Target, the HflD homolog (high frequency lysogenization protein) of Idiomarina loihiensis: MNEWQQRVIALAGMSLSAMAVQKLARSGELYPESISNTLVHSLLQQNPDNIEDIYGGLDNIKPGIQAFIRQAGSNKNKDIEVTRYLIGLIHLSRRLLKQPDILNLLGERITQVKRQKEEFEFENYRIQQSLAGIYRELISPLGQPIRINGNPEFLKRDSNQHHIRTLLLAGIRSAVLWQQVGGKRRHFVFSRKKMLDTAQQLLHVA

Starting minibinder, 86 residues: MKLSKKLIETIQKIAEEDDEDLSDEELDEAFDFMSKVSKALYEKYGIEIKPYKRGDPKFGDFAKIILTAIFFLRDLLGIEFDIKEE

The predicted pose of the binder on its target:
């Protein structure tokens, strides 16, 4: 994968996270389950051989590539709420990167969650509870919170709150990855066509 | 709204906290534009981005958030952009 492909894949991860949060907050469900699995997998991959392994393969992130194209293109029917979540994810990720002690602690906490899942075979709800705790303790205090709109009956339930925070944490992880692979804000101004062309090419790779 | 090459470069310097060489006029112009974007986002879409003036520790953060919003929403905000993409 070249640098532009890597940057687009990271942007796709952020877009998938924002879309997933919206869907869960509005309907109380996130379907297909592979969306949540892809995003949790991305959080637990700390030493990948290549960027697509972060998401468990290119096929898993293609829904995120589609979401990115929808949100970053010139389409006037963009989902404004998803865009607002994306803005928040990018902002909080930059705050995180300016706090190396918090970033190091995040990595340590993720390592422990990975052990819970892989060595102790914890159920998904326990893994989501652990990841939500990481978000609440290390990410939420960094800056302006991302306000989540949706059905209050779903939003008040602890399991949905844990799931939403898990998805948000995955979005933060993808935003950090984007910067690690050379993503820059100027690319949205000067390289928008390049990013969108790269995203379209990735959709056609089987 | 119009976003000149000079204005976007000024906002980018503010976002990178590399704004010590900017004149008061440049800083005021950038703040005015960013405040207009913040107001438009709130009025049209309910998106709250709290503005911060120069001298505030969060001035750079305000610029960062505004740049991101511009990049995703410029077509919807009617922002005229006089710099061609590469």

The site on the target was mostly helical. It offered hydrophobic side chains, including Leu86, Ile87, Phe188, Val189 and Phe190, among basic ones such as Arg94, Arg95, Lys98, Arg185 and Arg186. The binder met it mainly with helix 3 and its C-terminal tail. All structures and binding outcomes here were computed, and none was measured.

## Trial 1: Q12V/I83F

Binder Gln12, in helix 1, grazed target Arg186 and Phe190, while Ile83 in the tail rested on Phe190. With valine and phenylalanine in their places, predicted binding was far stronger, and this variant became the baseline.

Val12 settled against Arg186, Phe83 stayed on Phe190, and binder Glu16 and Glu17 gained salt bridges to target Arg186 and Arg94. Better nonpolar packing may explain the gain, though neither edit was tested alone.

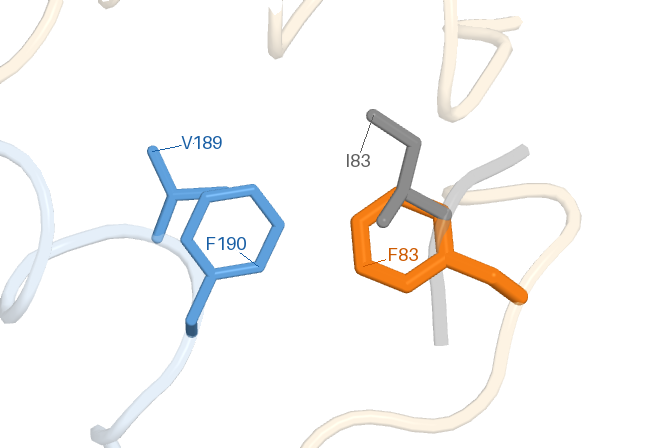
I83F beside target Val189 and Phe190, with the old side chain gray, the new one orange and target residues blue. Here and below, any dashes link polar atoms that lie close in one sampled model; the discussion ignores those that don't recur across predictions.

## Trial 2: D75N

Asp75 in binder helix 3 touched target Ser74 and formed salt bridges with Lys78 and Arg192. Swapping it for its neutral amide left predicted affinity about level, and the baseline stood. Asn75 hydrogen-bonded to the Ser74 backbone, perhaps offsetting the lost charge pairs.

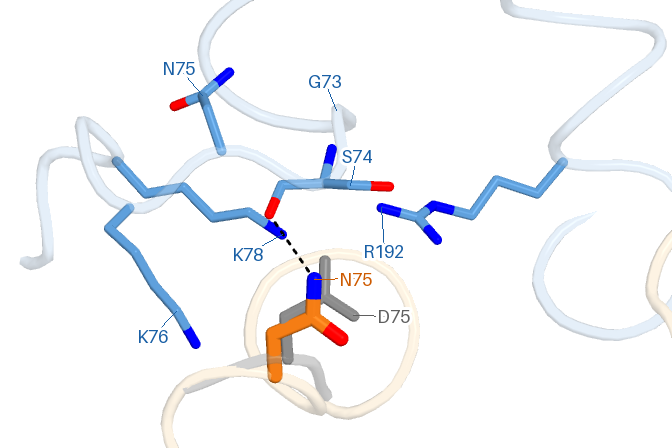
D75N on the binder, near target Ser74, Lys76, Lys78 and Arg192.

## Trial 3: I47G/I65N/L67D

Binder Ile47, in a loop, lay against target Arg84, while Ile65 and Leu67 of helix 3 met His91 and Arg185. The predicted effect of replacing all three was strongly negative.

The binder could no longer be placed with confidence. Losing three hydrophobic side chains together may have undermined the interface or the binder's own fold.

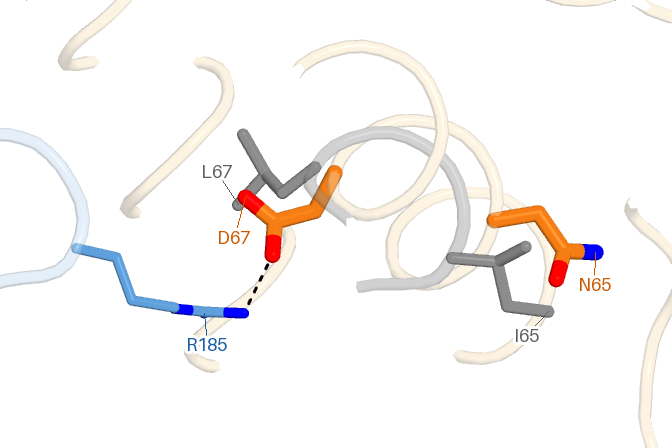
L67D and I65N with target Arg185, the old binder laid onto the new pose.

## Trial 4: I65S

Binder Ile65, which leaned on target His91, was changed alone to serine. The variant was roughly equal by the score and was not kept. Ser65 only brushed His91, suggesting that a bulky hydrophobic group was dispensable here.

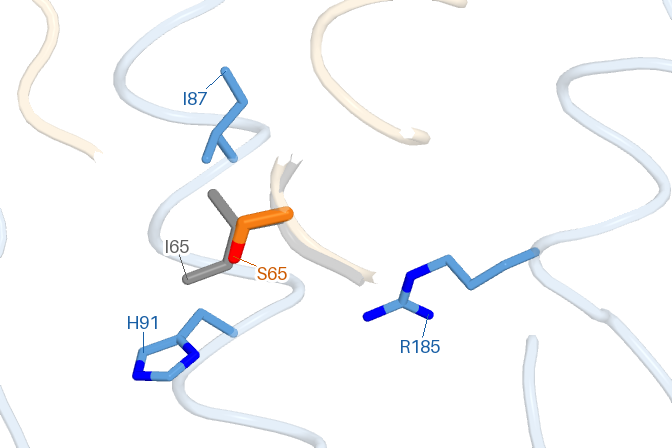
I65S with target Ile87, His91 and Arg185.

## Trial 5: I47M/L67F/E86Y

Binder Ile47 and Leu67 contacted target Arg84 and Arg185, and the terminal Glu86 made backbone hydrogen bonds with Phe190 and Lys194. Predicted affinity was much lower after the three edits.

Met47 kept the Arg84 contact, Tyr86 merely skimmed the target, and Phe67 spread across Arg185, Arg186 and Val189. Binder Val12 and Glu16 both lost Arg186, so the larger ring may have displaced helix 1.

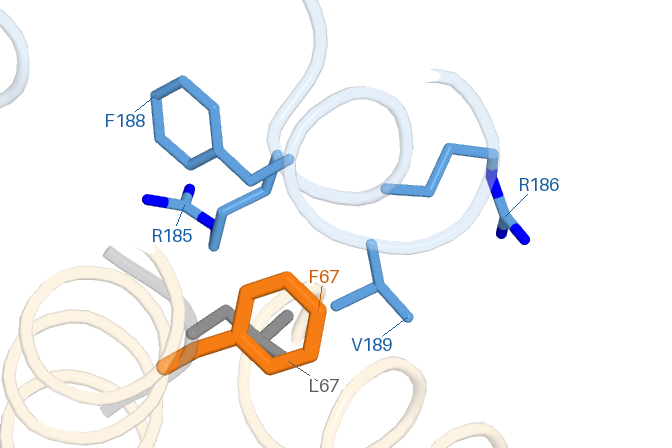
L67F among target Arg185, Arg186, Phe188 and Val189.

## Trial 6: E86Y

This trial isolated the edit at binder Glu86, whose backbone bonded to target Phe190 and Lys194. Predicted binding was slightly weaker.

Tyr86 found no lasting partner, and binder Phe83 slipped off Phe190, hinting at a looser tail. So small a cost suggested that the large loss in trial 5 involved I47M, L67F or both.

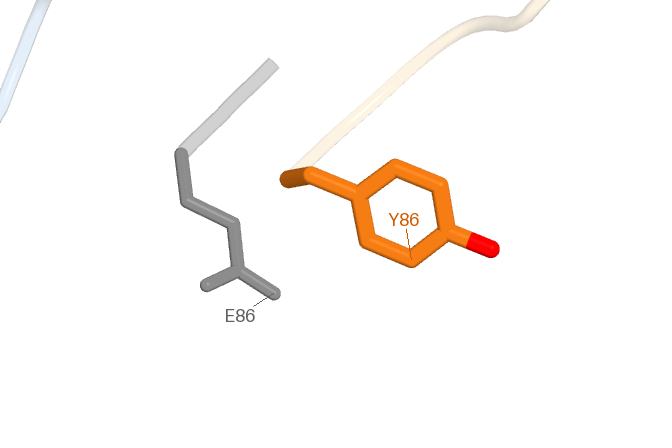
E86Y, with the old binder laid onto the new pose and no target residue near enough to draw.

## Trial 7: F72Q

Phe72 in binder helix 3 nestled among target Gln71, Ala72, Thr83 and Leu86, with a backbone hydrogen bond to Lys78. The glutamine variant was far inferior by the score.

No reliable pose remained. Since a single edit did this, the ring probably served as an anchor, filling a largely nonpolar pocket that a flexible amide would suit poorly.

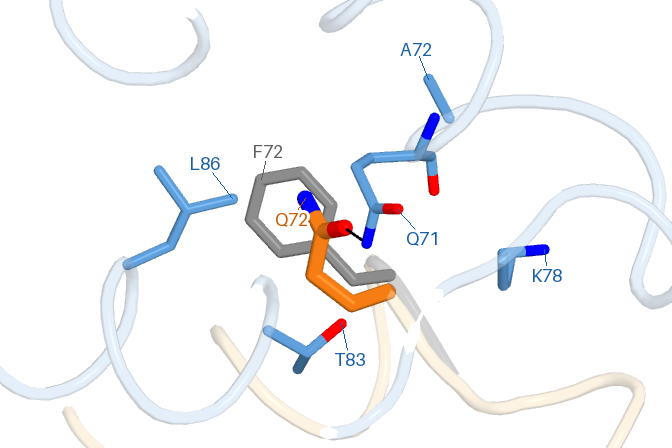
F72Q with target Gln71, Ala72, Lys78, Thr83 and Leu86.

## Trial 8: K58Q/D61K

Lys58, in a binder loop, sat near the like charge of target Arg95. Asp61 in helix 3 lightly touched His91, Arg94, Arg95 and Lys98. Together the edits had a negative predicted effect.

Gln58 hardly reached Arg95, while Lys61 lay on His91 and brought a positive charge close to Arg95. The salt bridges from binder Glu16 and Glu17 also disappeared. Trading an acid for a base beside this basic patch was the likely problem, although D61K was not isolated.

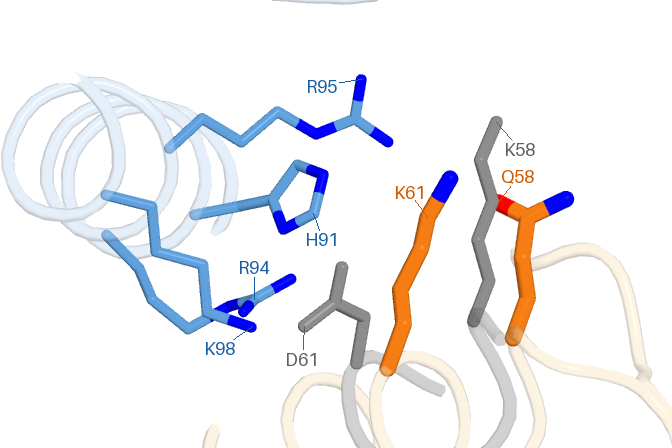
D61K and K58Q facing target His91, Arg94, Arg95 and Lys98.

## Trial 9: E26D/L67A/F83I

Binder Glu26 in helix 2 had no stable target contact, Leu67 touched target Arg185, and Phe83 touched Phe190. Shortening the first two and returning the third to isoleucine made predicted binding much weaker.

Asp26 remained out of contact, Ala67 still met Arg185, and Ile83 reached Val189 and Phe190, so these contacts explained little. Read alongside trial 1, the result fitted a preference for Phe83, but L67A could also have contributed.

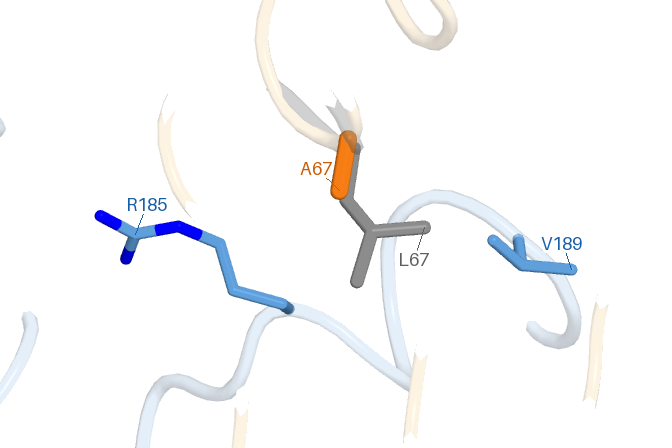
L67A next to target Arg185 and Val189.

## Trial 10: I8Q/E16Q/Y45W

In binder helix 1, Ile8 rested on target Val189 and Phe190, and Glu16 paired with Arg186. Tyr45 in helix 2 lay against Ile80. Predicted affinity came out far lower for the triple variant.

Its pose was too uncertain to interpret. A polar group at a hydrophobic contact, a lost charge and a larger ring were all possible causes.

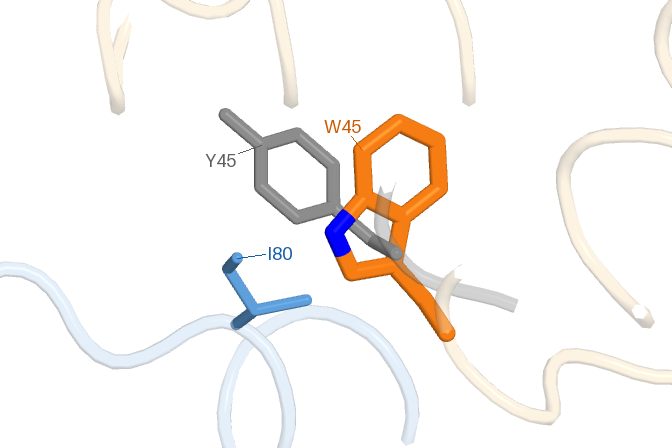
Y45W beside target Ile80.

## Trial 11: Y45F/T68Q/A69K

Binder Tyr45 contacted target Ile80. In helix 3, Thr68 fitted against Ile87 and Phe188 and hydrogen-bonded to Arg185, while Ala69 just reached Ile87. By the score, this combination was far inferior to the baseline.

No trustworthy arrangement of the complex emerged. There may have been too little room for two long polar side chains near Ile87, though a cost from Y45F could not be excluded.

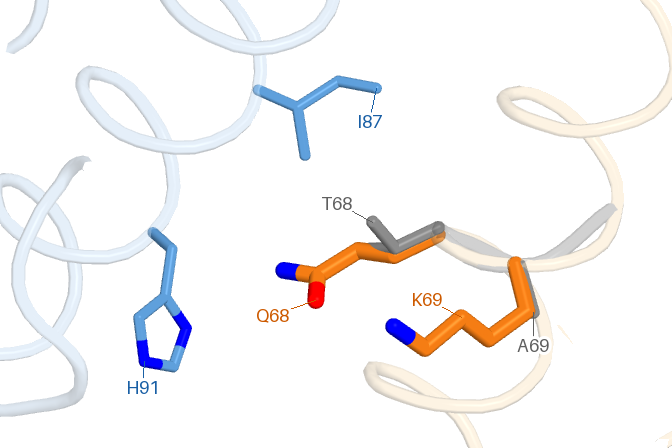
T68Q and A69K with target Ile87 and His91, the old binder laid onto the new pose.

## Trial 12: T68I

Here only binder Thr68 changed, at its contact with target Ile87, Phe188 and Arg185. The predicted effect was large and negative.

Ile68 kept Ile87 and Phe188 and added Ile90, but had no hydroxyl for Arg185. Binder Lys64 lost its backbone bond to that arginine too. The position seemed to favor threonine's small size, its polarity or both over extra hydrophobic contact.

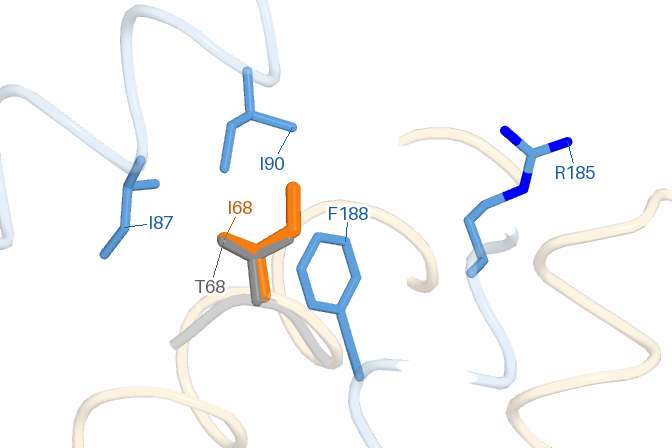
T68I among target Ile87, Ile90, Arg185 and Phe188.

## Trial 13: K64D

Lys64 in binder helix 3 lay against two positive target residues, Arg94 and Arg185, with a backbone hydrogen bond to the latter. Reversing its charge gave higher predicted affinity, and K64D joined Q12V/I83F in the baseline.

Asp64 formed salt bridges with both arginines, most likely turning repulsion into attraction. Binder Thr68 lost its hydrogen bond to Arg185, which suggested that this bond alone did not explain trial 12.

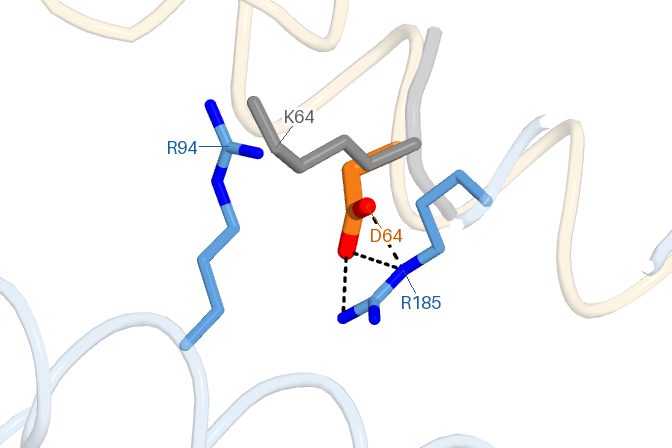
K64D with target Arg94 and Arg185.

## Trial 14: I8A/I65N/D75N

Binder Ile8 touched target Val189 and Phe190, Ile65 touched His91, and Asp75 met Ser74 while pairing with Lys78 and Arg192. Predicted binding was stronger with the three edits, and all were kept.

Ala8 retained Phe190, Asn65 stayed on His91, and Asn75 hydrogen-bonded to Ser74. Binder Phe72 also gained target Phe68, so helix 3 may have seated a little differently. No single edit could be credited, and D75N alone had made little difference on the earlier baseline.

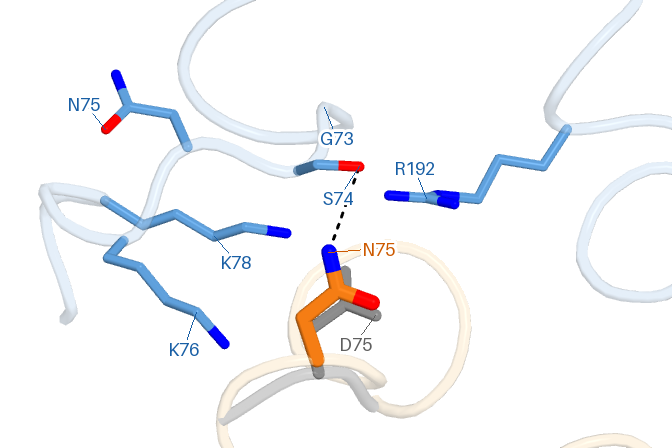
D75N on the binder, with target Gly73, Ser74, Lys78 and Arg192.

## The final design and what the target favored

The best variant carried I8A/Q12V/K64D/I65N/D75N/I83F, and its predicted binding was far stronger than that of the start.

Final sequence: MKLSKKLAETIVKIAEEDDEDLSDEELDEAFDFMSKVSKALYEKYGIEIKPYKRGDPKFGDFADNILTAIFFLRNLLGIEFDFKEE

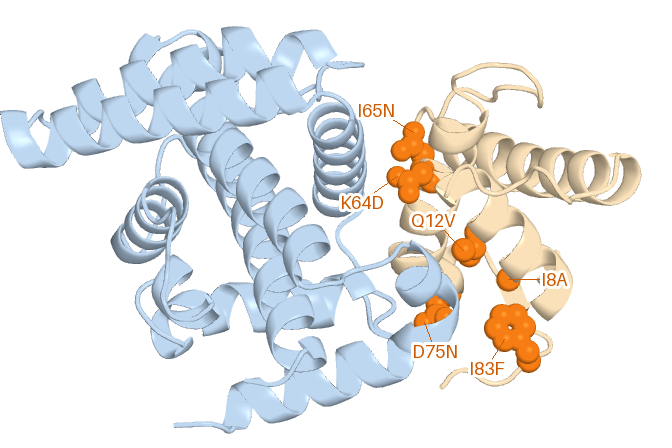
The whole final complex, with the target pale blue, the binder pale orange and side chains that differ from the start as orange spheres.

The predictions favored a closely fitted helix 3, with phenylalanine at binder position 72 against target Ala72, Thr83 and Leu86, and a compact threonine at 68 against Ile87 and Phe188. They also favored acids facing the target's Arg94, Arg95 and Arg185, clearly at position 64 and probably at 61. Binder Val12 and Phe83, as a pair, suited the surface around target Arg186 and Phe190, while positions 65 and 75 accepted small, neutral polar residues.

The changes to avoid were a polar replacement for Phe72, a larger residue at 68, and positive charge beside the target's arginines. Keeping Leu67 also looked prudent, since every variant that replaced it had much lower predicted affinity, although each carried other edits too.